The target was the putative Se/S carrier protein-like domain-containing protein from Synergistota.

Target sequence: MECIATFETTHMALLFERTMRKNGLNVKIVPVPRSLSSSCGLACRYPCEEEERVRSMVQEGQIDVSGYHRL

Starting antibody Fv, with heavy (HC) and light (LC) chains each numbered sequentially: VH: QVQLVQSGAEVKKPGASVKVSCKAFGYTFTRYDMHWVRQAPGQGLEWVGWINPRNGRTNYAQKFQGRVTMTRDTSISTAYMELSRLRSDDTAVYYCARENKPRMMFDIWGQGTMVTVSS VL: DIQMTQSPSSVSASVGDRVTIACRASESIFLVLNWYQQRPGKAPQLLIYAASKLQSGVPSRFSGSGSGTDFTLTINSLQPEDFATYYCQQSKSTHVTFGGGTKLEIK

Folding the sequences together gives this model.
């Protein structure tokens, strides 16, 4: 089951990916799905079961996530 | 004033271990990852690894896997790097560097610690 | 690991010259590329982050450009204090890597 984060900038997408990987969570940068709108062309996929951990790391890392979505 | 202050120079024999310290001043130690970077005489910069001082998680360059241990003591805002089974090509200046997480760069560096390994 | 190739390894130039230094990544690092200056006997200091953003306190004669795999540091109107070695560094990966360095010598 996959969840996806969207971002305002490429910088934030890359910061998100790097932060998750530094904390042992393997995530994947992907092109933003057509069903979602985003001001940058990148999104990041992660396991939905990790949602609470992801949000905690986003807050601690000061990452600007524009949206969280289930696929 | 934000700064990182490292322990003094060390002279070691091959096969020994060295432990370099890096004390943080002027910021919340646990909020920033700490990297270690070394520079052999006349050579470039070589990344050794990082530690998350809040939880102790580490990540090491493959070259140092099995020989390096990074630790910290949050009560004194100090990071440590221990390198074991020293050999002459470990002779280098060892730097600690603070990572600015949102900007993904090293914004504060320690003054460096010279470690000399000779027979 | 992402390999960073820096060129030239050294350059000689005069005060007032424009100098460019190149850095190439073995795979796309998007814009997660930093430049450091290291004066003899000193720790490195950050000049540029995110490929093109000037760190606070860095003179405007320094600029960076590029994205993906190819990046450039430019020093406009070289000054005597710019005599140093310059390193690029990717931090896109959790395993950080540096370029081999470019030693800038003043003629």

All structures and binding changes were computed predictions, not laboratory measurements.

## Round 1

HC R103→S / LC S93→A was predicted to preserve affinity, and the starting design remained the template, the best design so far. HC 103, in CDR-H3, only grazed target H11 with either side chain. LC A93, in CDR-L3, gained a backbone hydrogen bond to target R18, without evident benefit.

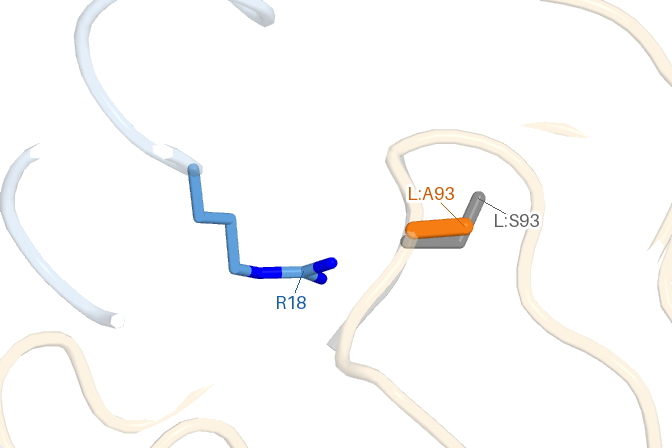
LC S93→A beside target R18, with the old side chain gray, the new one orange and the target blue. These views use one predicted model apiece and draw its polar contacts as dashes; the text follows the consensus of the predictions, so the two can differ.

## Round 2

For HC R57→T / HC E99→Y, predicted binding went sharply downward. In the template, HC R57 of CDR-H2 rested against target N23, and HC E99 of CDR-H3 formed salt bridges with target R18 and K22. The variant could not be placed reliably. Losing the acid was a plausible cause, though neither mutation was tested alone.

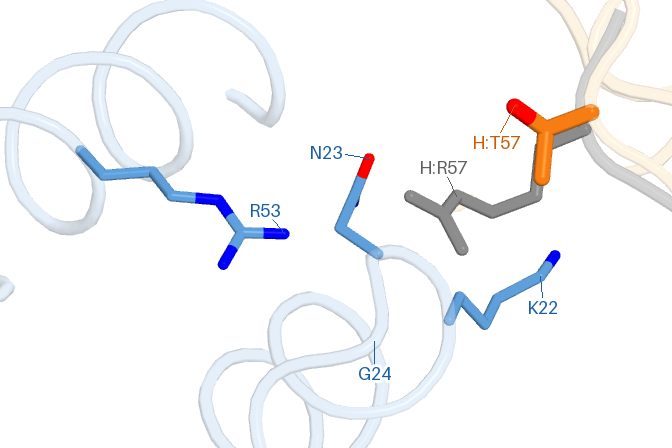
HC R57→T, overlaid on the template's pose, near target K22, N23, G24 and R53.

## Round 3

If HC D33→S / HC E99→R was introduced, binding was expected to weaken greatly. HC D33, in CDR-H1, had shared target K22 with HC E99. No dependable pose emerged, but removing both acids and adding a positive charge near target R18 and K22 probably turned attraction into repulsion.

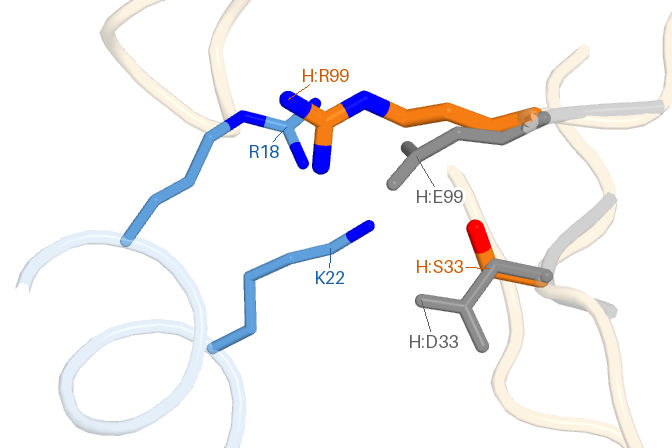
HC D33→S / HC E99→R, overlaid on the template's pose, near target R18 and K22.

## Round 4

LC K92→R / LC T94→V rendered the antibody a stronger predicted binder, and both CDR-L3 mutations entered the template. LC K92 had only brushed target L14, E17 and R18, whereas arginine formed a salt bridge with E17, despite lying near the like-charged target R21. Valine kept threonine's packing against target R21 and K22. The new bridge offered a likely explanation, but valine may have contributed.

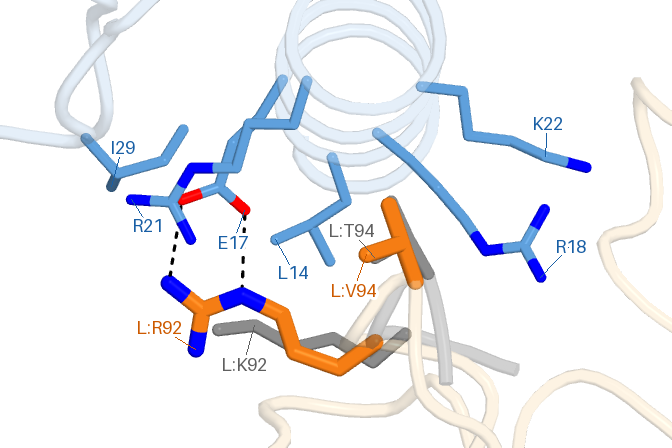
LC K92→R / LC T94→V with target L14, E17, R18, R21 and K22.

## Round 5

HC R54→K / HC M104→D, compared with the template, was predicted to reduce affinity severely. HC R54, in CDR-H2, had paired with target E60, while HC M104, in CDR-H3, lay against target L14, L15 and R18. The variant's placement was uncertain. Lysine conserved its site's charge, so suspicion fell on aspartate, which is costly to bury against leucines.

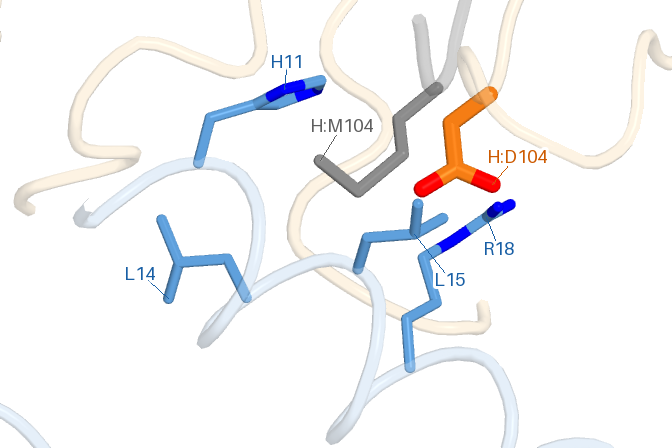
HC M104→D with target H11, L14, L15 and R18.

## Round 6

With HC E99→D / LC V94→Y, the computed direction of binding was downward. In this model, aspartate kept the salt bridge to target R18 but lost the one to K22. Tyrosine still lay against target R21 and K22, as valine had. Either the missing bridge or the bulkier ring could have been responsible.

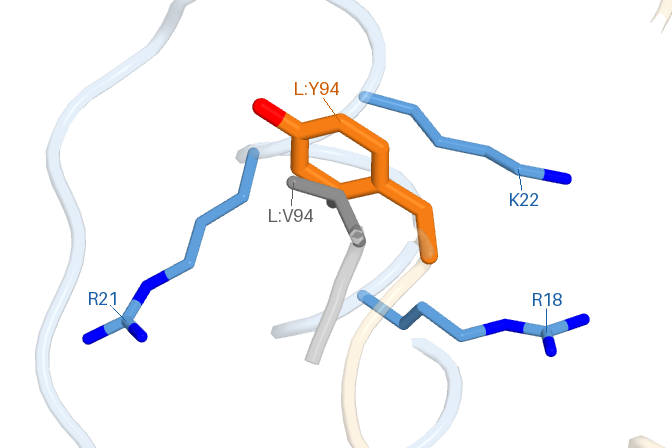
LC V94→Y with target R18, R21 and K22.

## Round 7

Once HC E99→D / LC S91→G was introduced, modelled binding weakened greatly. Both original residues had engaged target R18, LC S91 through a backbone hydrogen bond from CDR-L3. Glycine may have loosened that loop, but without a trustworthy pose the cause stayed open.

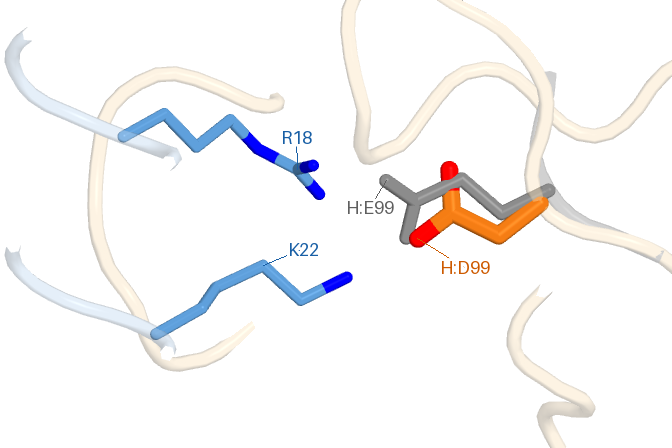
HC E99→D, overlaid on the template's pose, near target R18 and K22.

## Round 8

HC R57→F / LC F30→L made the antibody a far weaker predicted binder. HC R57 had touched the polar target N23, and LC F30, in CDR-L1, had covered target L14 and L42. The new contacts could not be assigned. Leucine may have covered that hydrophobic patch less fully, or phenylalanine may have suited the polar site poorly.

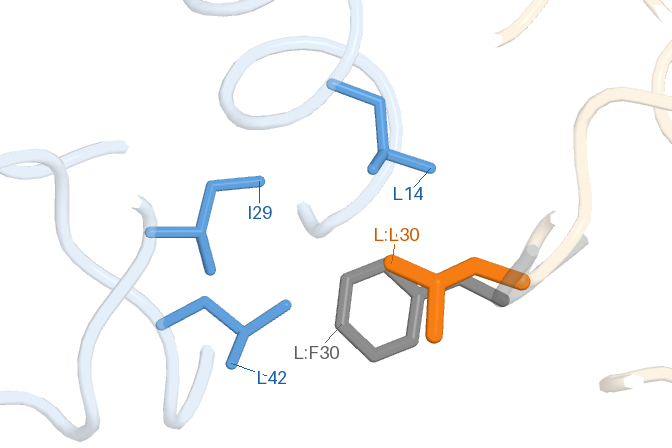
LC F30→L with target L14, I29 and L42.

## Round 9

HC R57→N / LC S93→E was predicted to lower affinity relative to the template. The shorter asparagine lost arginine's contact with target N23 and found no stable replacement, which may explain the decline. Glutamate, like serine, only skimmed target R18, so the nearby opposite charge yielded no salt bridge.

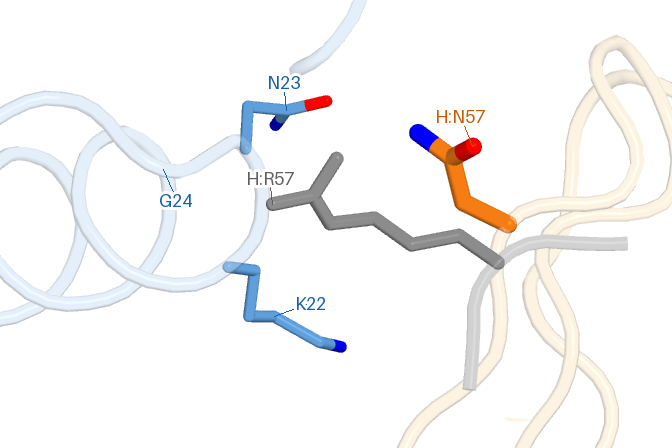
HC R57→N with target K22, N23 and G24.

## Round 10

For HC D33→E / LC S91→Q, predicted binding moved downward. Glutamate retained the salt bridge to target K22, while glutamine kept the backbone hydrogen bond to target R18 and added packing against it. These contacts did not explain the loss.

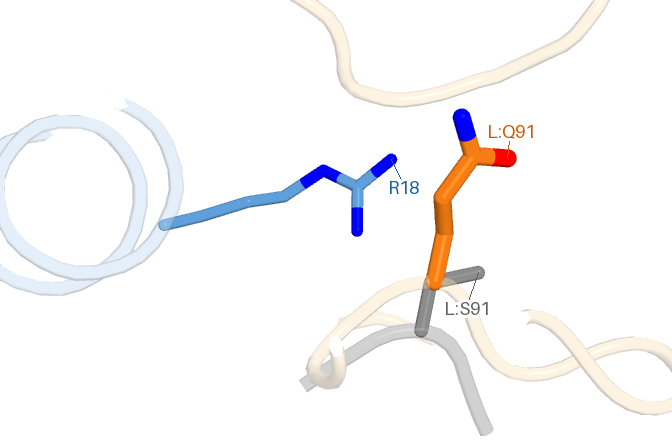
LC S91→Q with target R18.

## Round 11

If HC R54→K / HC P102→R was introduced, binding was expected to improve, and this pair joined the template. Lysine preserved the salt bridge with target E60. In CDR-H3, arginine kept proline's backbone hydrogen bond to target H11, and added a hydrogen bond to the backbone of target Q62 and a salt bridge with D64. Its long, positive side chain plausibly helped by reaching this target loop, although its effect was not isolated.

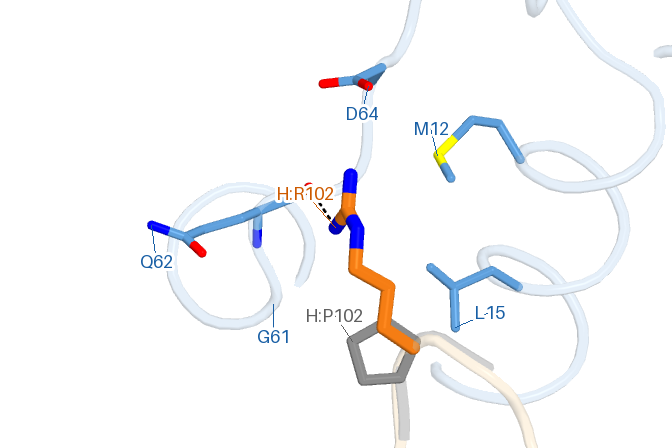
HC P102→R with target M12, L15, G61, Q62 and D64.

## Round 12

HC D33→E / HC E99→W left the antibody much less potent in predicted binding. HC E33 still bridged to target K22 and also leaned against it. Tryptophan lay against target R18 but formed neither of the former salt bridges, and LC V94 lost its packing on target R21. Bulk apparently could not replace charge pairing.

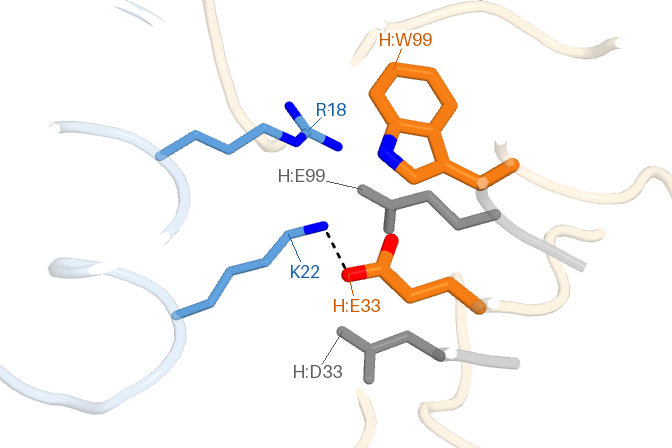
HC D33→E / HC E99→W with target R18 and K22.

## Round 13

HC R57→K / LC S93→I, compared with the template, was predicted to reduce affinity. HC R57 had rested on target N23, near the like-charged target R53, whereas lysine only grazed target K22, N23 and G24. Isoleucine kept the backbone hydrogen bond to target R18 that serine made in this template. LC R92 no longer sat close to target R21, but any relief from repulsion seemed outweighed, perhaps by the lost packing.

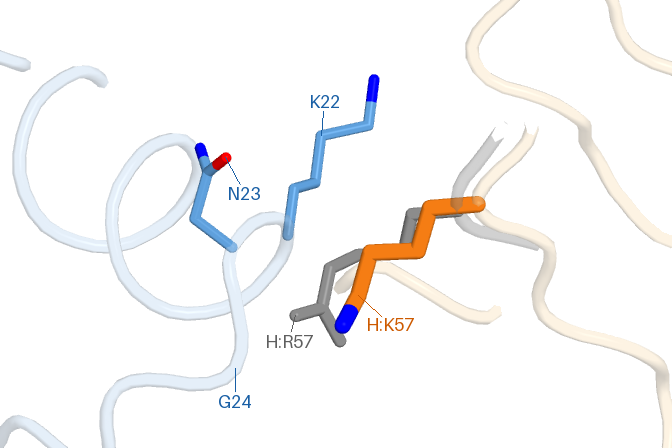
HC R57→K with target K22, N23 and G24.

## Round 14

With HC E99→W / LC V96→Q, computed binding fell steeply. No reliable pose was found. LC V96, in CDR-L3, had scarcely reached target R18, so removing the acid that paired with target R18 and K22 was the likelier cause.

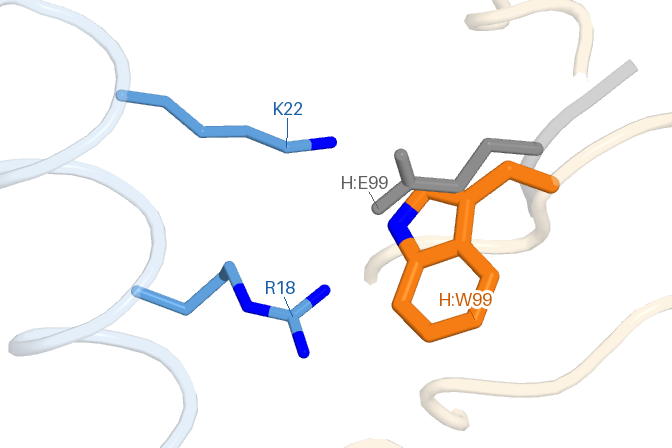
HC E99→W with target R18 and K22.

## Round 15

When HC E99→D / HC K101→M was introduced, predicted binding improved, and the variant became the template. Aspartate here bridged to both target R18 and K22. In CDR-H3, HC K101 had hardly touched target L15, whereas methionine made a backbone hydrogen bond to target R18. Meanwhile, LC S91 and S93 lost their backbone bonds to R18.

HC E99→D had fared poorly with other partners in rounds 6 and 7, so context evidently mattered. Removing a lysine near this positive patch may have let the loop settle differently.

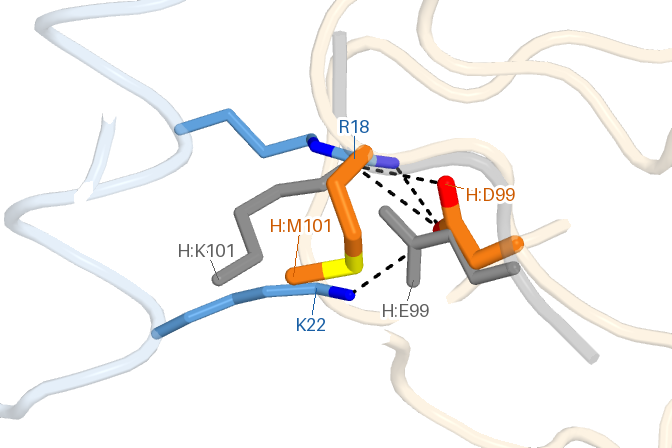
HC E99→D / HC K101→M with target R18 and K22.

## Round 16

HC R102→K / HC M104→V rendered the antibody a much weaker predicted binder. Its position on the target was unresolved. Lysine lacks the branched guanidinium group that probably let arginine engage target Q62 and D64 together, and valine may have been too short to span target L14, L15 and R18 as methionine had.

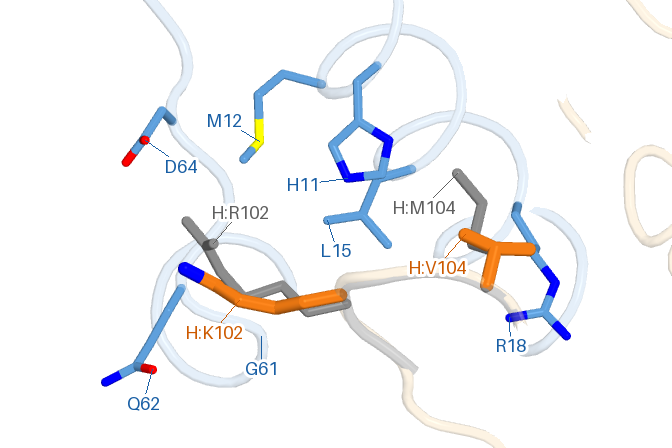
HC R102→K / HC M104→V with target H11, L15, R18, Q62 and D64.

## Round 17

HC W50→I / HC R102→S was predicted to cut affinity sharply relative to the template. In CDR-H2, isoleucine still met target K22, though with a smaller surface than tryptophan. Serine retained the backbone bond to target H11 but lost the links to Q62 and D64, consistent with a role for arginine's side chain.

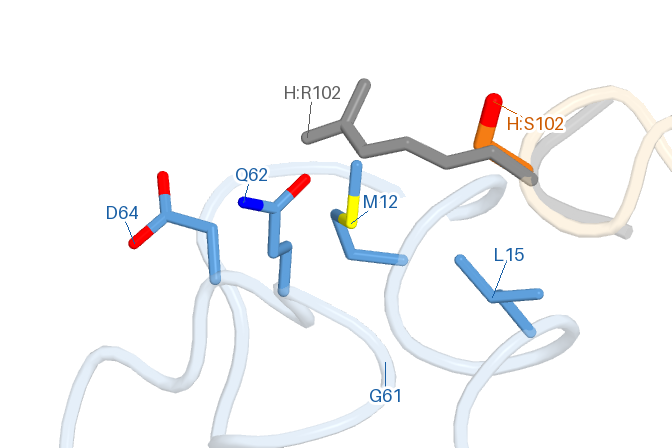
HC R102→S with target M12, L15, G61, Q62 and D64.

## What the predictions favored

The best design came from round 15 and was predicted to bind far better than the start. It carried HC R54→K / HC E99→D / HC K101→M / HC P102→R / LC K92→R / LC T94→V.

Final sequence: VH: QVQLVQSGAEVKKPGASVKVSCKAFGYTFTRYDMHWVRQAPGQGLEWVGWINPKNGRTNYAQKFQGRVTMTRDTSISTAYMELSRLRSDDTAVYYCARDNMRRMMFDIWGQGTMVTVSS VL: DIQMTQSPSSVSASVGDRVTIACRASESIFLVLNWYQQRPGKAPQLLIYAASKLQSGVPSRFSGSGSGTDFTLTINSLQPEDFATYYCQQSRSVHVTFGGGTKLEIK

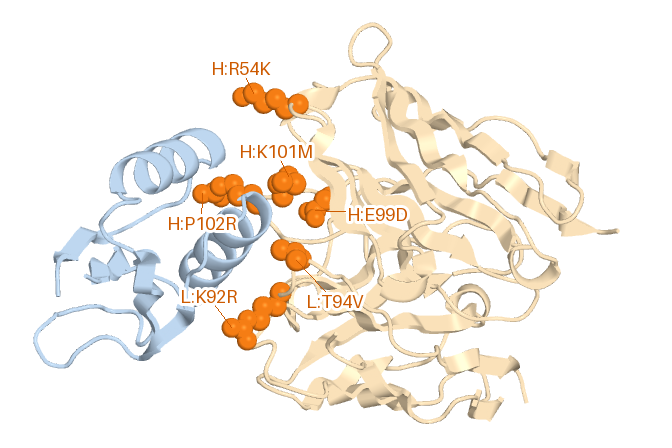
The final complex, with the target pale blue, the antibody pale orange and side chains that differ from the start as orange spheres.

The predictions favored acids facing target R18 and K22: aspartate at HC 33, and aspartate or glutamate at HC 99, depending on context. Around this center, they favored positive side chains reaching the target's acids, with lysine or arginine at HC 54 for E60, arginine at HC 102 for D64, and arginine at LC 92 for E17.

Nonpolar side chains completed the preferred interface. HC M104 and LC F30, L31 and V32 covered the patch around target L14, HC W50 and LC V94 lay against target K22, and HC M101 offered a backbone bond to target R18.

The clearest thing to avoid was losing the acid at HC 99, since every such variant had much weaker predicted binding. Replacing HC R57 or R102, shortening or charging HC M104, shrinking HC W50 or LC F30, and altering HC D33 or LC S91 also accompanied losses. Because mutations came in pairs, these preferences for single positions remained inferences.